User: The target is a peptidase inhibitor family I36 protein from Kitasatospora, possibly just one domain of it. Where does this 73-residue minibinder sit on it?

Target sequence: MSTVKRAAALAATLAATAALALAAPAAAGAAPTGDNSNASVSGVQSVPAGGGELDCASGNVCLYTGFNGGGTRFDLYYYKTYSLNGWNGVGSWVNNQTGQAYAKITDRNGNLLTGSYAPSAWASYDFAPAWYVTLCPSAC

Starting binder sequence: MEEKLEKAIKIIKEYGSGESINDEKIKKEIAEKFKKLFTVEDVKKFIKLAIEKGESDEILNMLRITYLIMKKQ

A model of the two together, with the target as the first chain:
Amino acid sequence: MSTVKRAAALAATLAATAALALAAPAAAGAAPTGDNSNASVSGVQSVPAGGGELDCASGNVCLYTGFNGGGTRFDLYYYKTYSLNGWNGVGSWVNNQTGQAYAKITDRNGNLLTGSYAPSAWASYDFAPAWYVTLCPSAC
Amino acid sequence: MEEKLEKAIKIIKEYGSGESINDEKIKKEIAEKFKKLFTVEDVKKFIKLAIEKGESDEILNMLRITYLIMKKQ
Repeated sequence: MSTVKRAAALAATLAATAALALAAPAAAGAAPTGDNSNASVSGVQSVPAGGGELDCASGNVCLYTGFNGGGTRFDLYYYKTYSLNGWNGVGSWVNNQTGQAYAKITDRNGNLLTGSYAPSAWASYDFAPAWYVTLCPSAC
Repeated sequence: MEEKLEKAIKIIKEYGSGESINDEKIKKEIAEKFKKLFTVEDVKKFIKLAIEKGESDEILNMLRITYLIMKKQ
């Protein structure tokens, strides 16, 4: 297939483009159901979100399964990389670390999706591509 | 309170044309202006009201950032 498909690599890209168009509708259909109902963070206990972004205590990065600090909250405190599990939709997050400390969100390959210095807040953030959150005392 | 929120939003928009919530200078300048005009409790109420009114993420994010800055001082 690949040896016969050198110019068909373009035709295969066109077929892949058609398949991407089909996959895009399927991905778009899955995206509206993108939710965080089974979301967890390895080694971190969840708590009910109590006041939106206002309940993220100083020193923490807080991840929320819902918009505007809704749903459940995961408090990340230590300077390390945390693994996200089952985050498939839009939530929210707050970097309320002290000392203007840095936090970043990366995909499964470790590529940067976003990063921020405290204090920062996102009323909505699509966690679907996110695999890791790393807390650092300064840029990392 | 709605008039105060409108004033707060106007301030944010003056800095927020093409703004980034990662711009430390912008965050500091907005917080300094808010301190002269509003209390920490006012900004807390702004956040609640802004959510109820369906304000944009740009506004919601900056109100929250400003609250966090003002609360620490």

Model: The site combines strand and loop residues from Gly115 to Ser124 with neighboring loops around Leu54, Asn68 and Asn96. The binder's fourth helix lies across it, joined by a loop and the second and third helices. All structures and binding effects here are computed, not measured. Each step makes a replacement in the binder and is compared with the parent sequence, the best design so far.

User: What happens with Asn61 to Gln, in the fourth helix?

Model: The variant is predicted to bind far more weakly. Asn61 lies against the target's Ala121 and Trp122 and hydrogen bonds to the Ala123 backbone. Gln yields no reliable model of the complex, so a poor fit of the longer amide is only an inference.

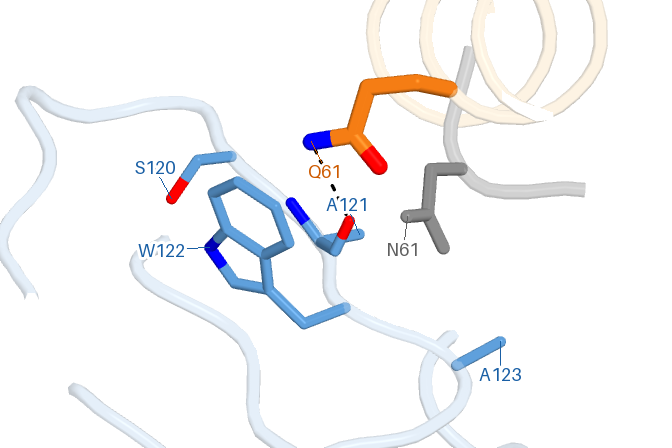
Asn61 to Gln beside Ser120 through Ala123, with the old side chain gray, the new one orange and target residues blue. In every panel, a dashed line is a polar contact in that particular model; the description keeps to bonds found in a majority of the models.

User: And Ile51 to Phe, in the third helix?

Model: Predicted affinity is much lower. Phe keeps Ile's contact with the target's Asn68 and also reaches Phe67, while the binder's Asp57 loses its hydrogen bond to the target's Ser124. The bulky ring may nudge the binder out of position.

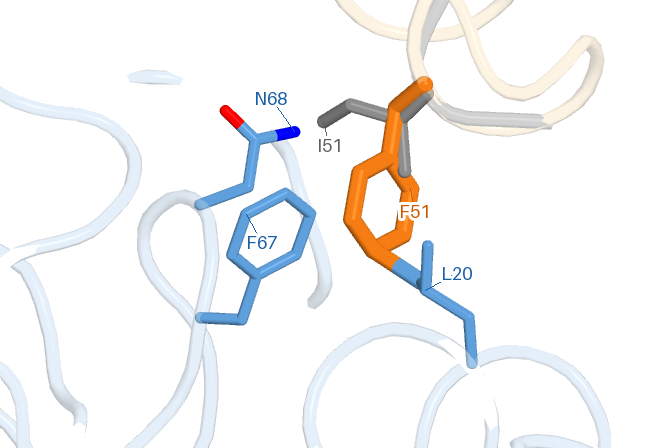
Ile51 to Phe near the target's Leu20, Phe67 and Asn68, with the old binder superimposed on the new pose.

User: What about Glu24 to Asp, in the second helix?

Model: The prediction is essentially unchanged, and the parent sequence stays. Glu only grazes the target's Gln100 and Tyr117. Asp forms a hydrogen bond to Gln100, but a bond at the rim may offer little over one to water.

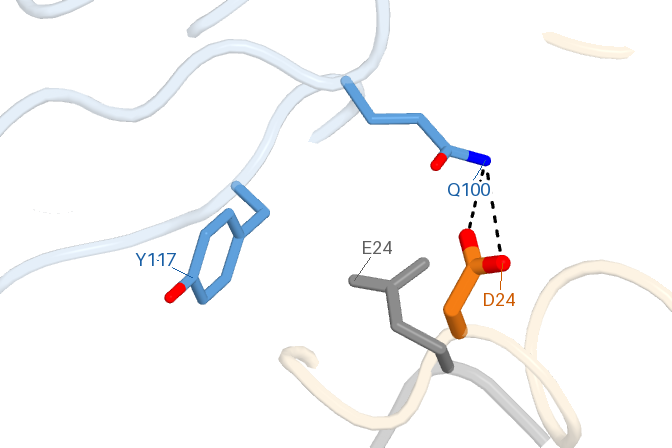
Glu24 to Asp near the target's Gln100 and Tyr117.

User: How does Lys44 to Ala fare, in the third helix?

Model: It is expected to be a weaker binder. Lys rests against the target's Leu54, which Ala hardly reaches. The hydrocarbon part of Lys probably provides useful cover for that nonpolar residue.

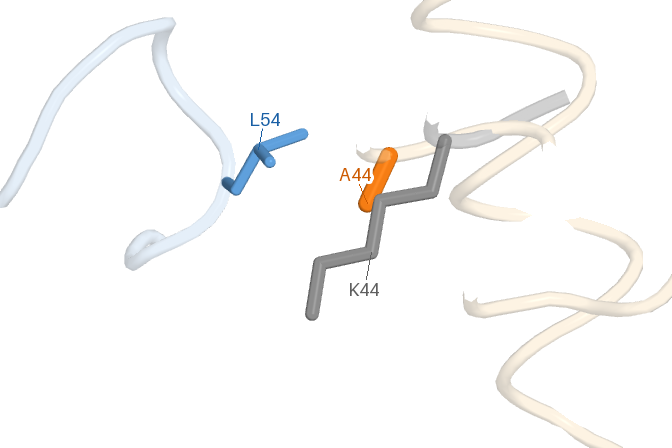
Lys44 to Ala beside the target's Leu54.

User: What does Lys27 to Asp do, in the second helix?

Model: It comes out far behind in the prediction. Lys donates hydrogen bonds to the target's backbone at Tyr117 and Pro119. No dependable pose emerges with Asp, plausibly because a short, negative side chain cannot serve those carbonyl oxygens.

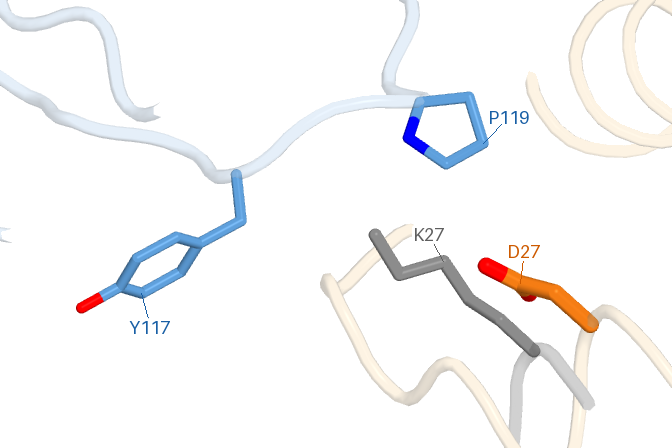
Lys27 to Asp near the target's Tyr117 and Pro119.

User: And Lys27 to Asn?

Model: This too is computed to be strongly unfavorable, again without a trustworthy pose. Asn can donate hydrogen bonds, so the same backbone groups seem to need the reach of Lys, its positive charge, or both.

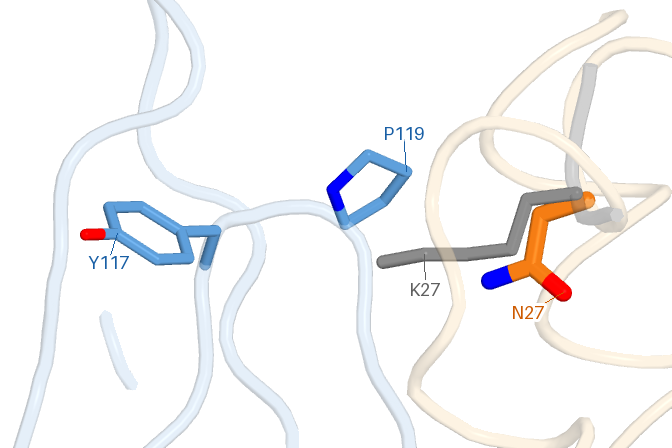
Lys27 to Asn near the target's Tyr117 and Pro119.

User: Back in the fourth helix, what about Leu60 to Val?

Model: Predicted affinity drops sharply. Both residues touch the target's Ala123, though the bond from the binder's Asp57 to Ser124 disappears. Val is shorter and less suited to helices, which may matter, but the contacts do not settle the cause.

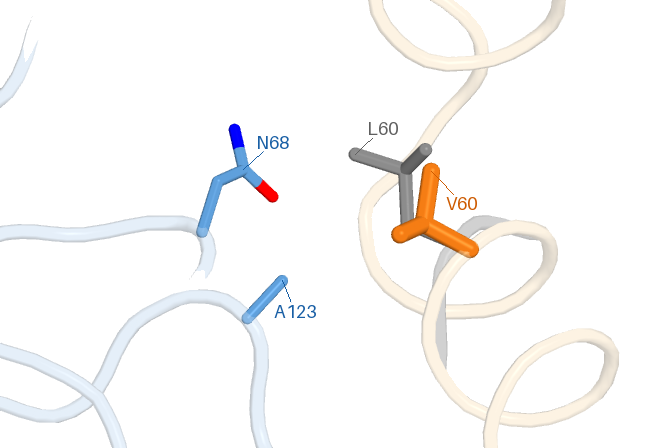
Leu60 to Val near the target's Asn68 and Ala123.

User: What about Asp57 to Glu, in the same helix?

Model: That is expected to be a much weaker binder. The hydrogen bond to the target's Ser124 becomes a simple contact, and the binder's Arg64 newly meets the target's Leu54. The charge is the same, so the extra length is the likely problem.

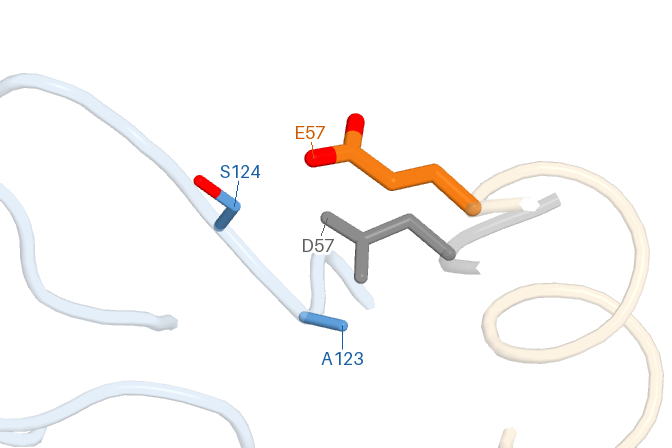
Asp57 to Glu beside the target's Ala123 and Ser124.

User: Two turns along, how does Ile65 to Asn do?

Model: It falls far behind in the prediction. Ile nestles against the target's Pro119 and Ser120, whereas Asn leaves the binder's placement uncertain. The amide may be the wrong shape for this spot.

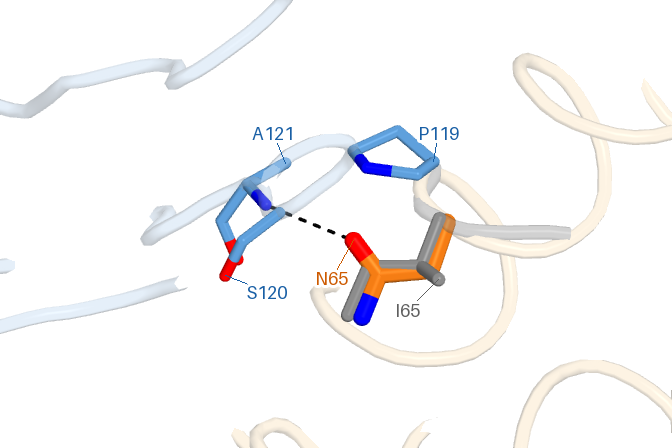
Ile65 to Asn beside the target's Pro119, Ser120 and Ala121.

User: And Leu68 to Val, another turn along?

Model: The replacement is computed to be highly unfavorable. Leu contacts the target's Asn96 and Pro119. Val gives no reliable pose, perhaps because it is too short to fill the space between them.

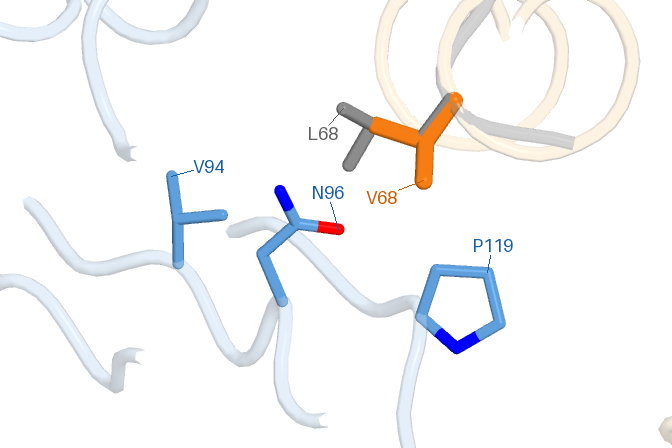
Leu68 to Val near the target's Val94, Asn96 and Pro119, with the variant superimposed on the earlier design's pose.

User: What happens with Ile65 to Thr?

Model: It is predicted to bind more tightly and becomes the parent sequence. Thr gives up the target's Pro119, keeps Ser120 and hydrogen bonds to the Ala121 backbone. Unlike Asn, it retains Ile's branching next to the backbone, which probably helps position its hydroxyl.

Other contacts shift too. The binder's Asn22 meets the target's Trp122, and its Arg64 and Leu68 take over from Lys44 against the target's Leu54. The binder's Asn61 and Arg64 stop resting against the target's Ala121 and Glu53, respectively.

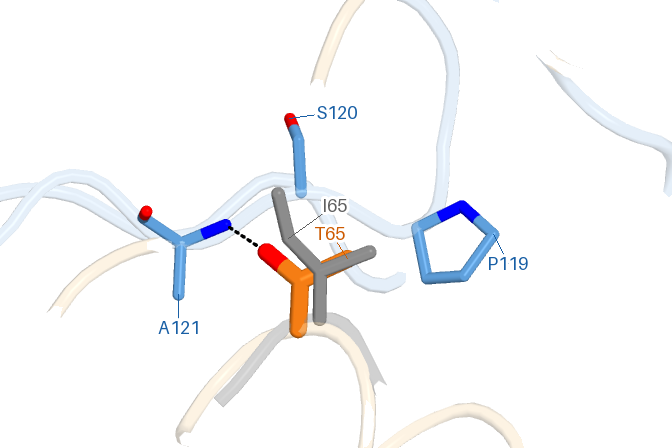
Ile65 to Thr beside the target's Pro119, Ser120 and Ala121.

User: What about Lys72 to Pro, at the end of that helix?

Model: It comes out level in the prediction and is not kept. Pro loses the hydrogen bond to the target's Asn96 and makes no lasting contact, while the binder's Gln73 gains a bond to the target's Ser58. That may compensate, and Pro probably disturbs little so near the terminus.

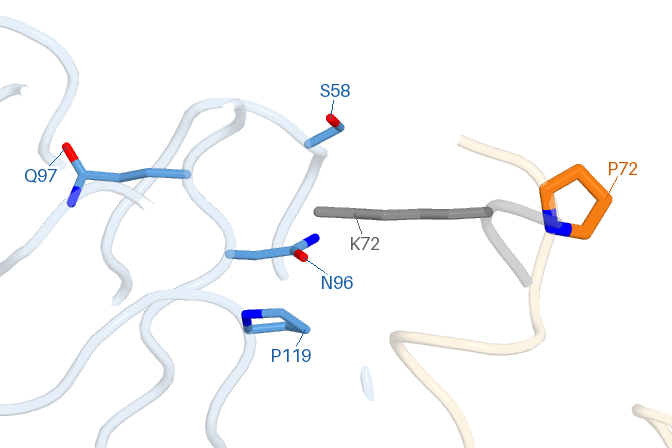
Lys72 to Pro near the target's Ser58, Asn96, Gln97 and Pro119.

User: How does Asn61 to Ile fare?

Model: Predicted affinity is far lower. In this parent sequence, Asn touches the target's Trp122 and still bonds to the Ala123 backbone. An Ile side chain cannot make that bond, and no convincing pose results.

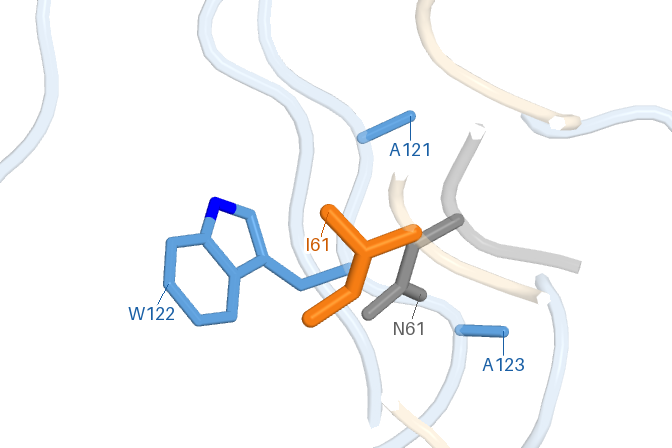
Asn61 to Ile beside the target's Ala121, Trp122 and Ala123.

User: What about Asn61 to Gln, now alongside Thr65?

Model: It is again predicted to bind much more weakly, although this time there is a pose. Gln touches the target's Trp122 and Ala123 and keeps the backbone bond. However, the binder's Ile51 and Leu60 leave the target's Asn68 and Ala123, while its Asp57 and Lys72 pick up Phe67 and Pro119. The longer amide appears to keep its bond by displacing the binder.

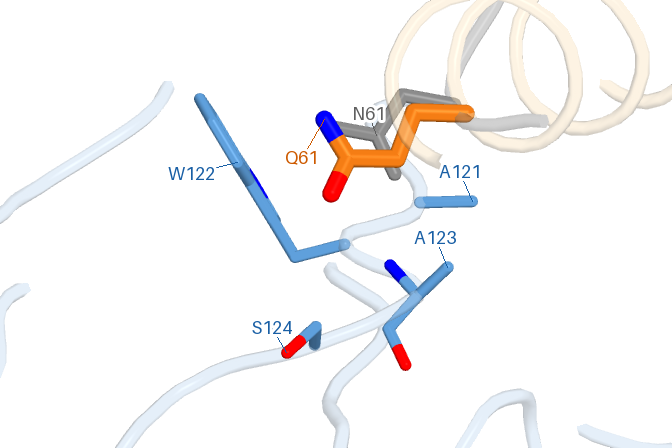
Asn61 to Gln beside the target's Ala121 through Ser124.

User: And Asp57 to Thr?

Model: Predicted affinity hardly moves, so Asp stays. Thr merely brushes the target's Phe67, Ala123 and Ser124, and the binder's Leu60 loses its contact with Ala123. The Ser124 hydrogen bond thus seems dispensable here, and its loss alone is a poor explanation for the earlier setbacks. Compact size may matter more.

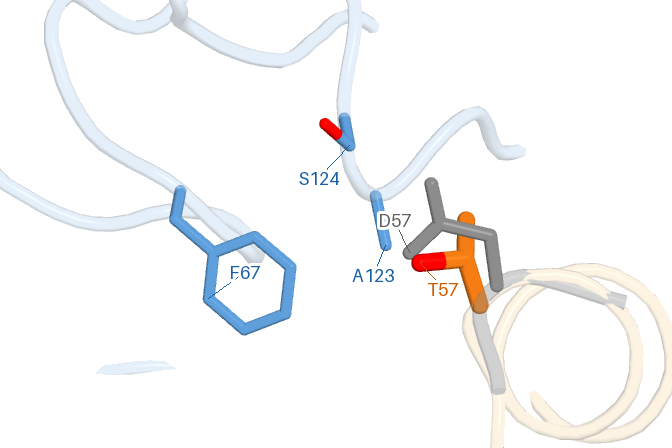
Asp57 to Thr near the target's Phe67, Ala123 and Ser124.

User: What does Ile21 to Val do, in the binder's loop?

Model: The variant is expected to be a stronger binder and becomes the parent sequence. Ile touches the target's Ser120 and Trp122, while Val touches only Trp122. The smaller residue may sit more comfortably against the ring, but the contacts alone do not explain the gain.

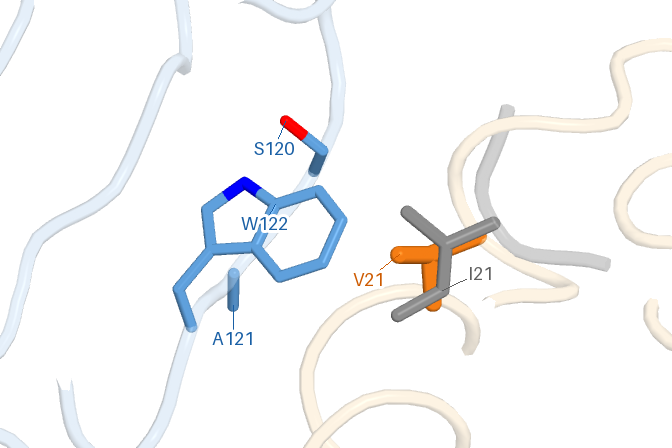
Ile21 to Val beside the target's Ser120, Ala121 and Trp122.

User: What about Ile47 to Ser, in the third helix?

Model: The prediction is about the same, and Ile is retained. It only skims the target's Gly52, and Ser makes no persistent contact. The binder's Leu60 and Asn61 gain the target's Phe67 and Ala121, its Arg64 trades Ala121 for a hydrogen bond to the Gly52 backbone, and its Asp57 loses the Ser124 bond. These shifts may cancel out.

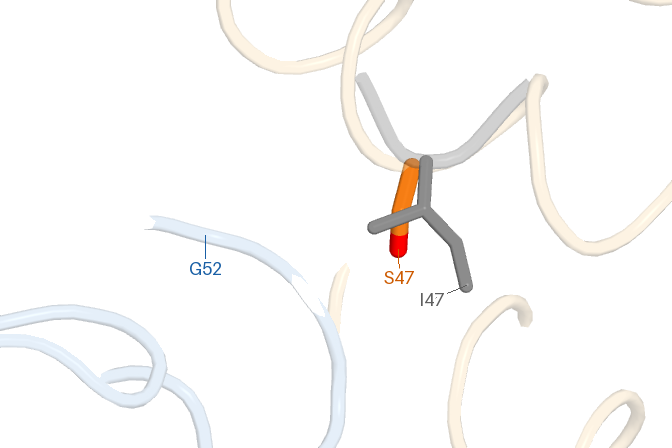
Ile47 to Ser near the target's Gly52.

User: And Glu19 to Asp, in the loop?

Model: It is computed to be neutral and is not carried forward. Glu has only a glancing contact with the target's Trp122, so there is probably little to lose when the shorter Asp falls away.

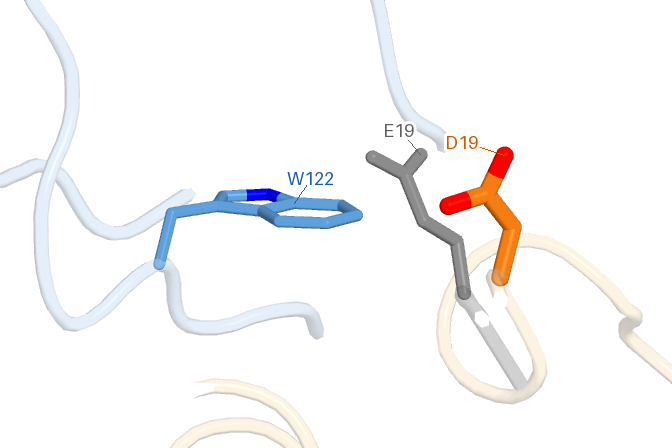
Glu19 to Asp near the target's Trp122.

User: How does Asn61 to Ala do?

Model: It comes out far behind in the prediction, with no reliable pose. Ala removes the amide that touches the target's Trp122 and bonds to the Ala123 backbone. Together with Gln and Ile, this suggests that the position needs both the polarity and the length of Asn.

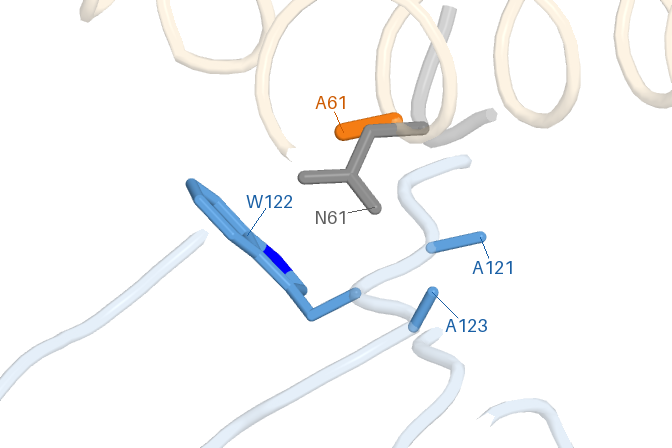
Asn61 to Ala beside the target's Ala121, Trp122 and Ala123.

User: Which design is best overall?

Model: The one carrying Ile65 to Thr and Ile21 to Val. Its predicted affinity is much higher than the starting binder's, and its interface is modelled with confidence.

Final binder sequence: MEEKLEKAIKIIKEYGSGESVNDEKIKKEIAEKFKKLFTVEDVKKFIKLAIEKGESDEILNMLRTTYLIMKKQ

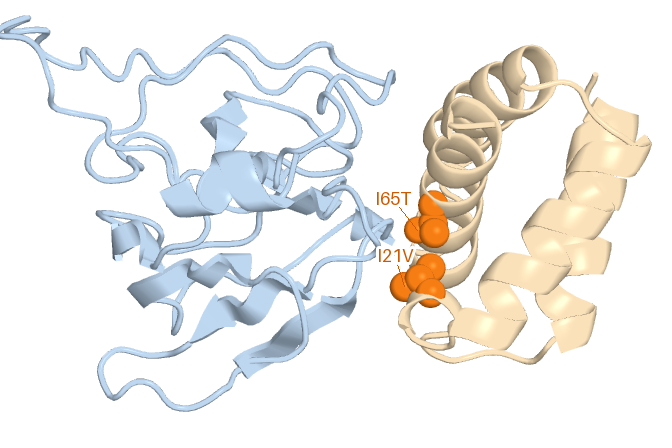
The whole final complex, with the target pale blue, the binder pale orange and the side chains that differ from the start as orange spheres.

User: So what does this target want from a binder?

Model: The predictions favor well-placed hydrogen bonds to its backbone: from the binder's Lys27 to Tyr117 and Pro119, from Asn61 to Ala123, and from the small, branched Thr65 to Ala121.

Around these, they favor nonpolar side chains of the right size. The binder's Val21 meets the target's Trp122, Ile51 meets Asn68, Leu60 meets Ala123, and Leu68 spans Leu54, Asn96 and Pro119. A long side chain is preferred at binder position 44, where Lys ends up in a salt bridge with the target's Glu53, and a compact one at 57. The binder's Arg64, Tyr67 and Ile69 also line the interface but are untested, while positions 19, 24, 47 and 72 tolerate the replacements tried.

In the binder, the predictions argue against shortening Lys27, Lys44, Leu60 or Leu68, enlarging Ile51 or Asp57, putting Asn at 65, or replacing Asn61, even with the closely related Gln.